The target is an HTH hxlR-type domain-containing protein from Bacillota.

Target sequence: MENNCCGFSCPVEATIQLIGGKYKAVILWHLMNKTLRYSEIHKLIPKATDKMLAQQLRELEKDGLINRKVYPVVPPKTEYSLTEFGKTLTPILDELCNWGENYLLQK

Starting minibinder sequence: MSAMEFFTMLANLNSRELRGALRMVRAGGRRRARRIRRELGGERRRRALRSLARKIRAFELLLEAVIRDIEEMEAEEEEAAG

Backbone model:
Amino acid sequence: MENNCCGFSCPVEATIQLIGGKYKAVILWHLMNKTLRYSEIHKLIPKATDKMLAQQLRELEKDGLINRKVYPVVPPKTEYSLTEFGKTLTPILDELCNWGENYLLQK
Amino acid sequence: MSAMEFFTMLANLNSRELRGALRMVRAGGRRRARRIRRELGGERRRRALRSLARKIRAFELLLEAVIRDIEEMEAEEEEAAG
């Protein structure tokens, strides 16, 4: 992780890189105050391939935004939830939505 | 619209639509910059232009990351088919 503003340009850009991806923001929003199994997340994003969804989840875990818990049951179950760091992104996601409406939906 | 609806919409766009959205963000940014230059001066103008530039860059990064994911997915489908 770069800690130089010029390298990522600024902390805001570094934050956007953490949530940037086809399904990452959607995944994070679905995990607000919830723990979900992999299959439940896939049902909420049915167009995602298993490969893409798994990749997005691995990246979110690597970046410290979600927890992955494997349950010792048969068949094995994997559950996902936000970390404390992941929870701090909610206001940023709200702000991006507000800006998107101003720039993407304006006539 | 809610943040959930907004990010779901973005996730459902194809690469052509996302590149169109990228053009719209840039055009909107240019329009807003012109208004700022017309209406503000001095330090207030400089601050407003910096704030705008950060917002535009954030959206560019978001949209570019989604486009990259789609293009990687399309490349993988092409490889599997070929």

Every structure and binding outcome here comes from prediction, and none has been measured.

Is F6Y expected to increase the binder's affinity for the target? No, a decrease is expected. In the parent, the best design so far, F6 on helix 1 rests against the target's C97, G100 and L104. With tyrosine, the binder can no longer be placed reliably, perhaps because this largely nonpolar patch has no room or partner for a hydroxyl. F6 stays.

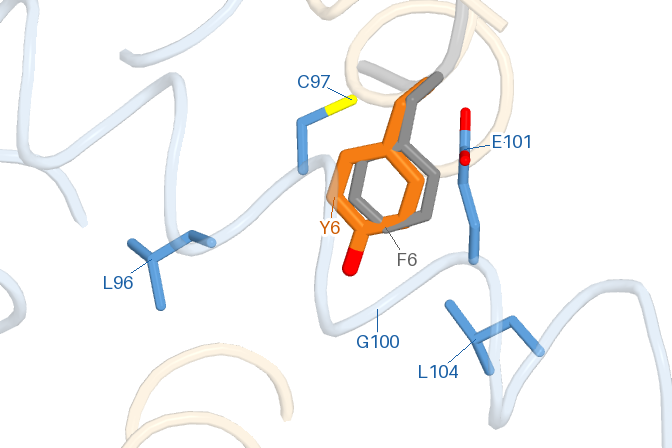
F6Y beside target C97, G100 and L104, with the old side chain in gray, the new one in orange and target residues in blue. Dashes in these pictures mark polar contacts in a single prediction; only those that persist from model to model count as bonds in the text.

Relative to the parent, is the F7D variant a tighter or a looser binder? Looser, by prediction. The binder's F7, also on helix 1, meets target A25 and L93, whereas the aspartate variant has no dependable binding mode. Burying a charge among these hydrophobic groups is probably costly, and we keep F7.

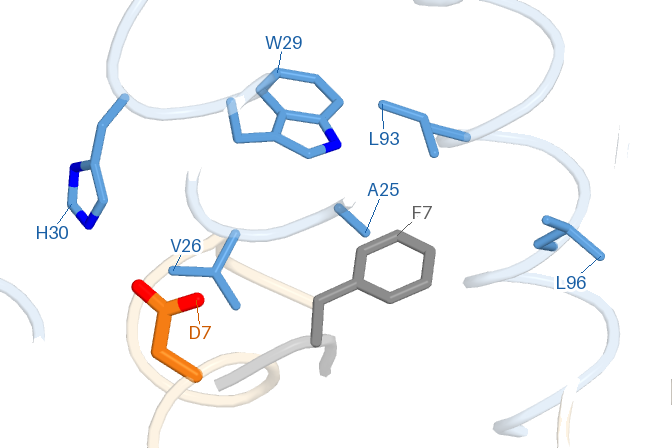
F7D laid onto the parent's pose, near target A25, W29 and L93.

How does G29V look for binding? Unremarkable, with predicted binding about the same. G29 on binder helix 2 has no lasting contact, while valine reaches target W99 and Y103. Binder V25 and I56 also pick up target W99, and F7 picks up target C97, but F59 loses target L96. The added contacts bring no clear benefit, so the parent stands.

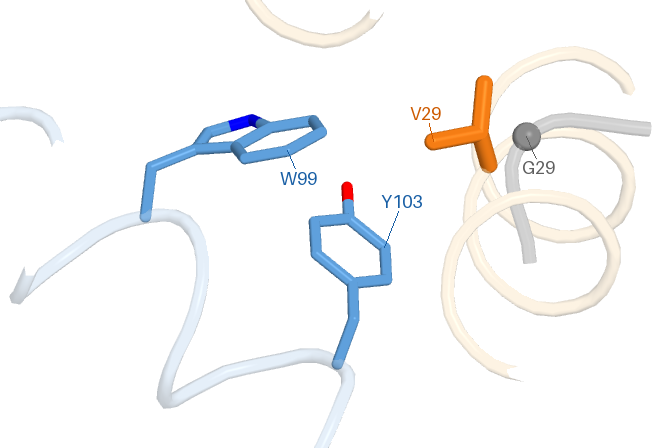
G29V next to target W99 and Y103.

What should F7V with L61K do to complex formation? It is predicted to be disfavored. In the parent, F7 touches target A25 and L93, and L61 on helix 3 lies against target E13 and I16; the variant cannot be positioned with confidence. Valine may underfill the first site, or lysine may suit I16 poorly despite the nearby acid. We cannot separate the two, and keep neither.

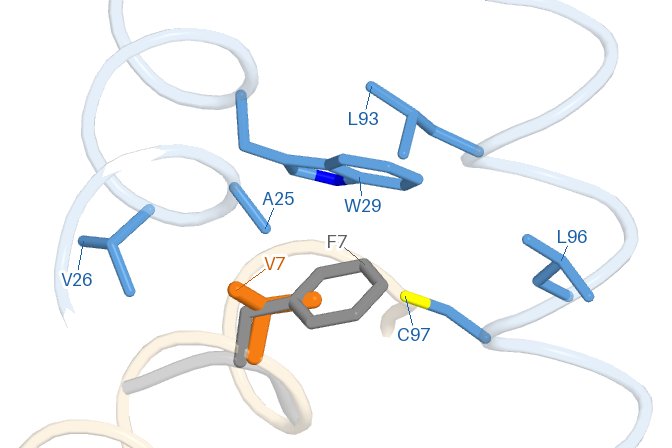
F7V among target A25, W29, L93 and L96.

Are G29M and K55Q together expected to raise affinity? No, they are expected to lower it. The parent's G29 makes no stable contact, and its K55, on helix 3, leans on target W99. The variant yields no trustworthy complex, so we can only suppose that methionine crowds the interface or that lysine suits the aromatic ring better than glutamine. Both mutations are dropped.

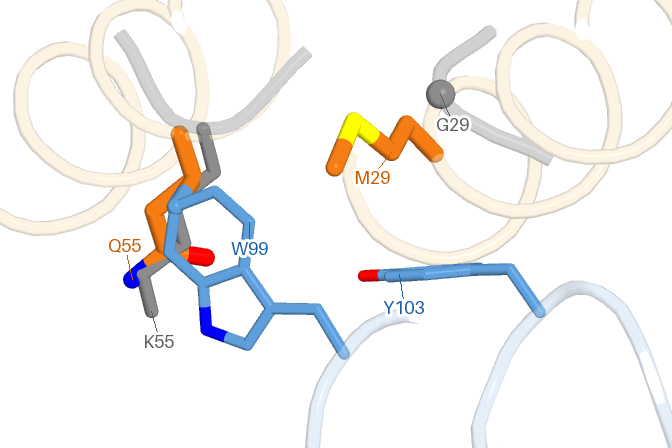
K55Q and G29M with target W99 and Y103.

Does the R32D variant bind more tightly or more loosely than the parent? More tightly, the prediction says. R32 on binder helix 2 sits against target Y103; aspartate keeps that contact and adds a hydrogen bond to it. A short carboxylate is a good acceptor for a tyrosine hydroxyl, which plausibly explains the gain. This variant becomes the parent.

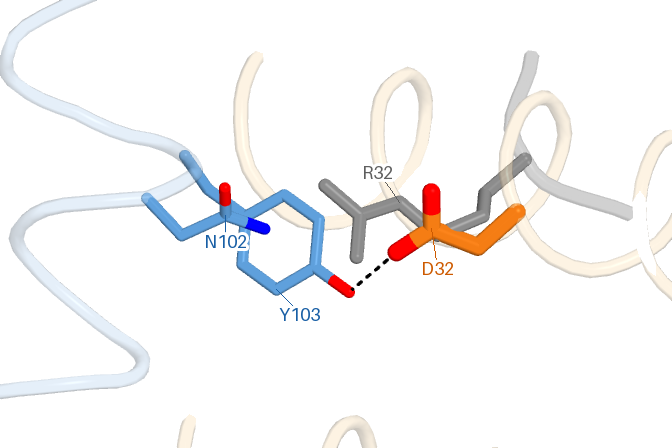
R32D alongside target N102 and Y103.

How does M4L with R54M look for binding? Promising: predicted binding improves. On binder helix 1, L4 meets target W29 and H30 just as methionine does. On helix 3, R54 has no consistent partner, whereas M54 settles against target V12. The new hydrophobic contact may help, as may leucine's lower flexibility, but neither mutation is tested alone. Both go forward.

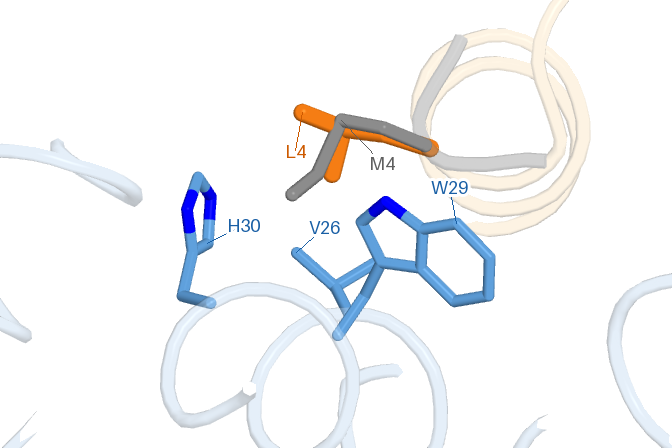
M4L facing target V26, W29 and H30.

What would you predict for complex formation with E72N? It is predicted to be essentially unaffected. E72 on binder helix 3 only grazes target Q55, and asparagine holds no regular contact. So peripheral a position seems to contribute little with or without its charge. The parent keeps E72.

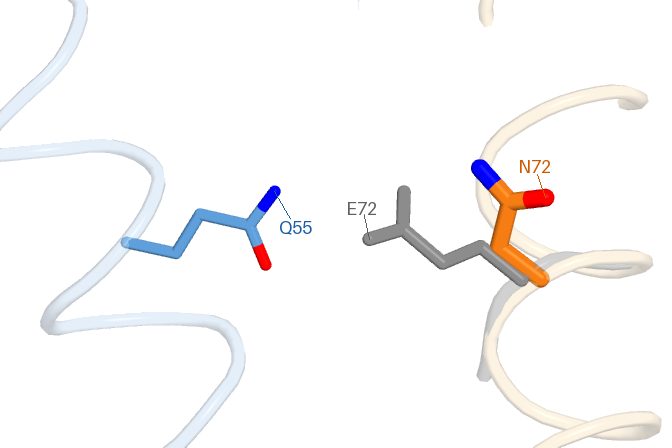
E72N near target Q55.

Is L4W expected to increase affinity? No, a large decrease is expected. The binder's L4 touches both W29 and H30 of the target, while tryptophan retains only W29. The bulky, rigid ring probably fits this spot badly, however attractive aromatic neighbors may seem. Leucine stays.

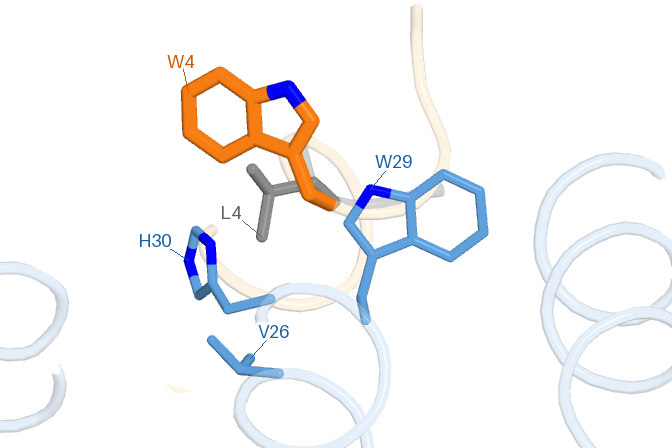
L4W against target V26, W29 and H30.

Compared with the parent, is the variant carrying L10A and L61H tighter or looser? It is predicted to be far looser. The parent's L10 on helix 1 just brushes target L104, and its L61 covers target E13 and I16. With both replaced, no reliable arrangement emerges. Histidine may cover I16 poorly, or alanine may weaken the binder's own core, but the blame cannot be assigned. Neither is kept.

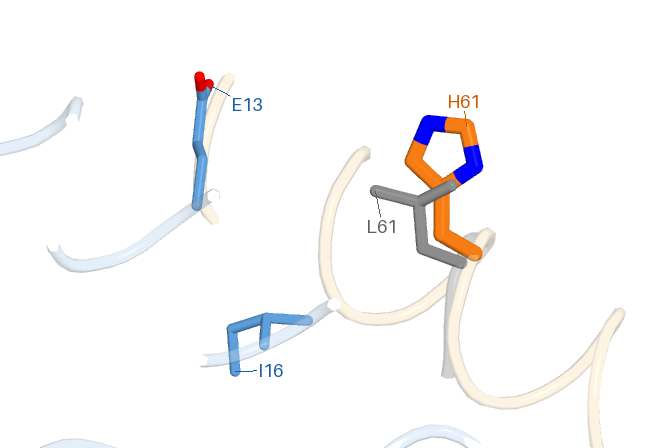
L61H beside target E13 and I16.

How does L4I look for binding? Poor; modelled binding deteriorates. Isoleucine at binder position 4 preserves leucine's contacts with target W29 and H30 and even adds V26, so the contacts do not explain the loss. One possibility is that branching next to the backbone suits the helix less well. L4 remains.

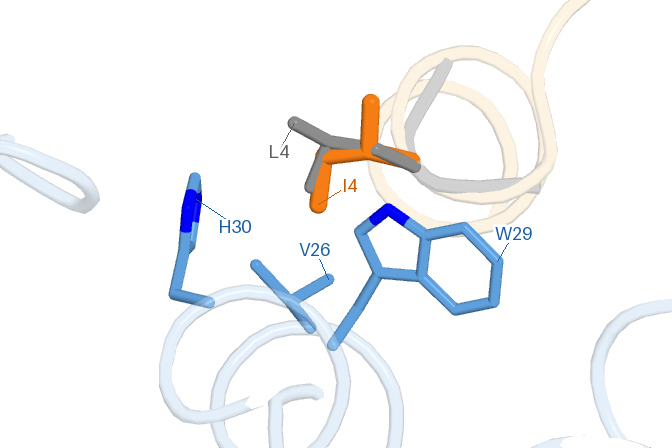
L4I with target V26, W29 and H30.

What does M1H do to complex formation? It is predicted to leave it much as it is. M1, in the binder's opening loop, touches target L105 and makes a backbone hydrogen bond to target E101. Histidine only skims target C97 and E101, which suggests that methionine's interactions at this tip count for little. The parent is unchanged.

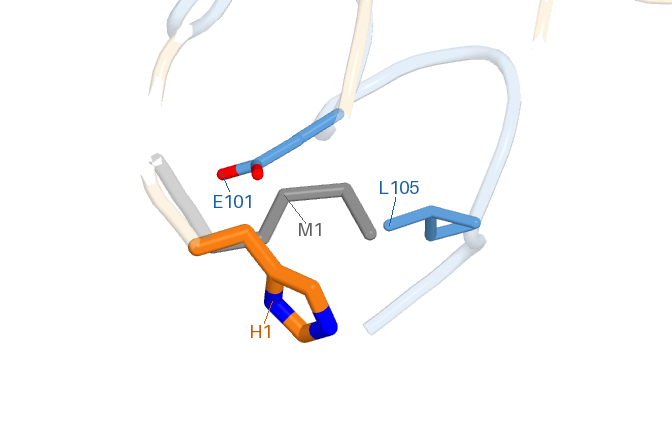
M1H near target E101 and L105.

Should we expect I70S to increase affinity? Yes, an increase is expected. In the current parent, I70 on helix 3 scarcely reaches target K22, whereas serine forms a hydrogen bond with it. The backbone of binder L13 also bonds to that lysine, and binder A21 and D69 gain contacts with target L104 and M52, respectively. A small polar group seems a better match for the lysine's charged end. S70 joins the parent.

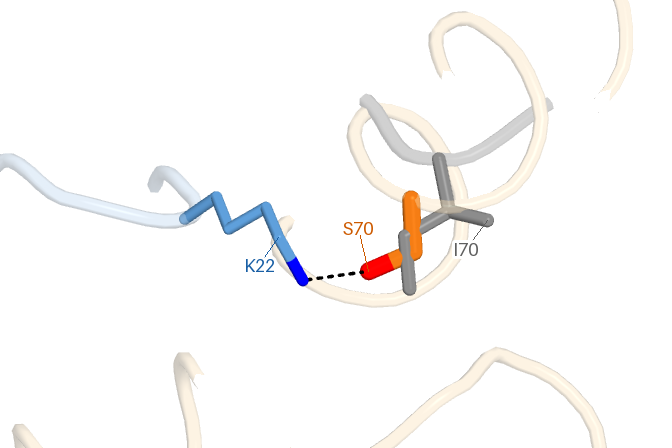
I70S next to target K22.

Is the variant with A3Q and A58E a tighter or a looser binder than the parent? Looser, as modelled. On binder helix 1, glutamine keeps alanine's contacts with target W29 and C97 and adds a hydrogen bond to target D94. On helix 3, glutamate still touches target I16 and reaches V12, but brings its negative charge close to target E95. Binder M1 also loses its hold on target E101, and binder F7 loses target L96. Charge repulsion is a plausible cause, though crowding by glutamine could contribute. Both alanines stay.

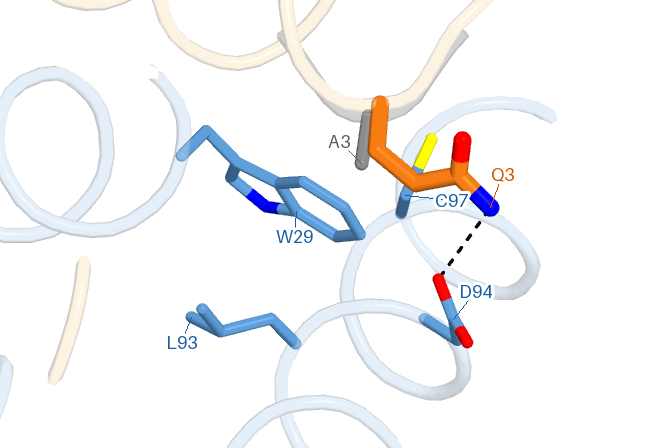
A3Q near target W29, D94 and C97.

How does F59L with V66Y look for binding? Promising: computed binding improves. Both sites are on binder helix 3. Leucine keeps phenylalanine's contacts with target W99 and G100 and trades L96 for Y103; tyrosine keeps valine's contact with target K22 and extends to G21. Target W99 gains binder M54 and A58 as neighbors while losing I56. A better fit around W99, broader coverage of the target loop, or both could be responsible. We carry the pair forward.

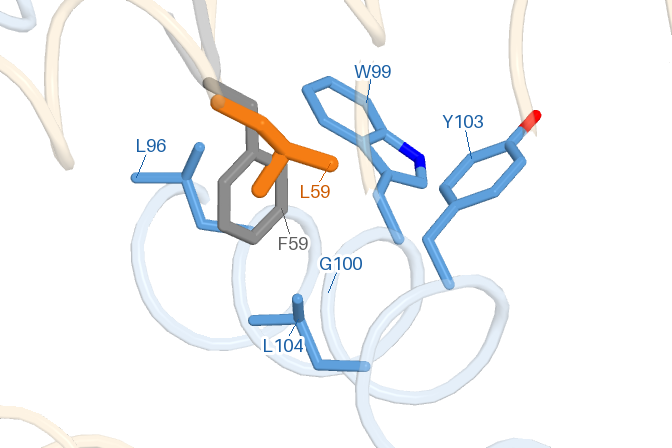
F59L among target L96, W99, G100 and Y103.

What should A58F with A65S do to complex formation? It is predicted to stay about the same. The parent's A58 touches target I16 and W99, and phenylalanine adds V12, T15 and L96; further along helix 3, serine meets target G20 as alanine does. Binder N12 gains a backbone hydrogen bond to target K47, and binder L62 reaches target I16. Against that, binder F7 loses target L96, A11 its backbone bond to target K22, and R57 its salt bridge with target E13. Gains and losses may simply cancel, and the parent stands.

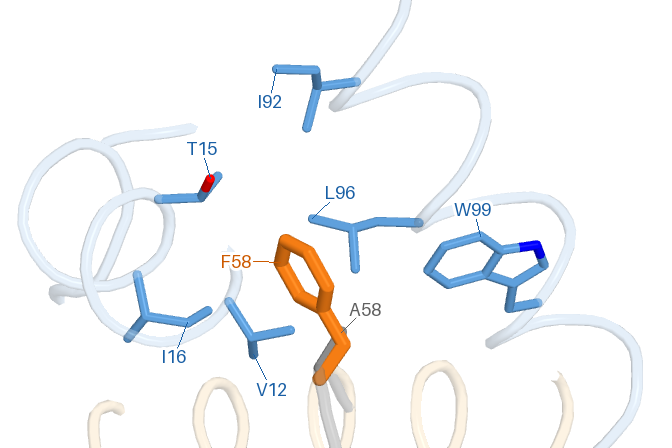
A58F beside target V12, T15, I16, L96 and W99.

Is F6I expected to increase affinity? No, a decrease is expected. The binder's F6 spans target C97, G100 and L104, while isoleucine touches C97 and E101. Binder L10 now reaches target L104, but binder M1, F7 and A21 lose their packing against target E101, L96 and L104, respectively. Together with the tyrosine variant, this suggests that the patch prefers a flat ring with no polar addition. We keep F6.

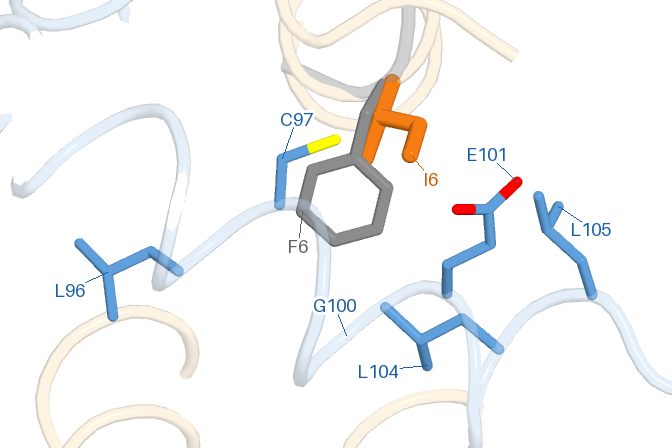
F6I facing target C97, G100, E101 and L104.

Relative to the parent, is the M73E variant tighter or looser? Neither; predicted affinity roughly matches. M73 on binder helix 3 lies against target K22, Y23 and M52. Glutamate still touches the last two, forms a salt bridge with K22, and makes hydrogen bonds to target Y23 and T49. Binder Y66 gains target G20, and binder N12 swaps packing against target K47 for a backbone bond, but binder A11 and L13 lose their backbone bonds to K22. One polar network seems to replace another of similar worth, so methionine stays.

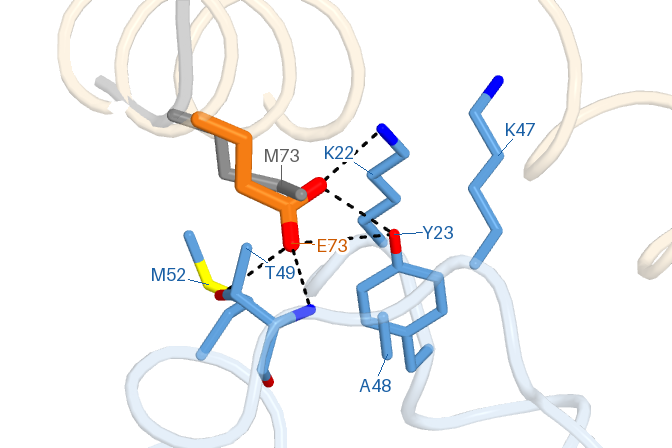
M73E with target K22, Y23, T49 and M52.

The best design overall therefore carries M4L, R32D, R54M, F59L, V66Y and I70S. It is predicted to bind far better than the starting design, and its interface is modelled with confidence.

Final minibinder sequence: MSALEFFTMLANLNSRELRGALRMVRAGGRRDARRIRRELGGERRRRALRSLAMKIRALELLLEAYIRDSEEMEAEEEEAAG

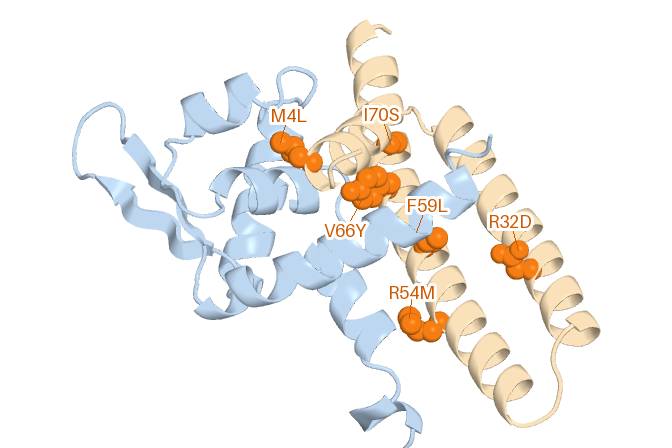
The whole final complex, with the target in pale blue, the binder in pale orange and the side chains that differ from the start as orange spheres.

What, then, does this target want from a binder? On helix 1, the predictions favor leucine at position 4 against target W29 and H30, phenylalanine at 6 over target C97, G100 and L104, and phenylalanine at 7 against target A25, L93 and L96. On helix 3, they favor hydrophobic M54, A58, L59 and L61 along target V12, I16 and W99, with Y66 over target G21 and K22, although these positions are only tested in pairs. They also favor two short hydrogen-bonding side chains, each tested alone: D32 for target Y103 and S70 for target K22.

The predictions argue against tryptophan or isoleucine at binder position 4, tyrosine or isoleucine at 6, and aspartate at 7. Less certainly, they disfavor lysine or histidine at 61 and an acid at 58, near target E95. Extra contacts alone, as at binder positions 29, 58 and 73, are not enough to improve predicted binding.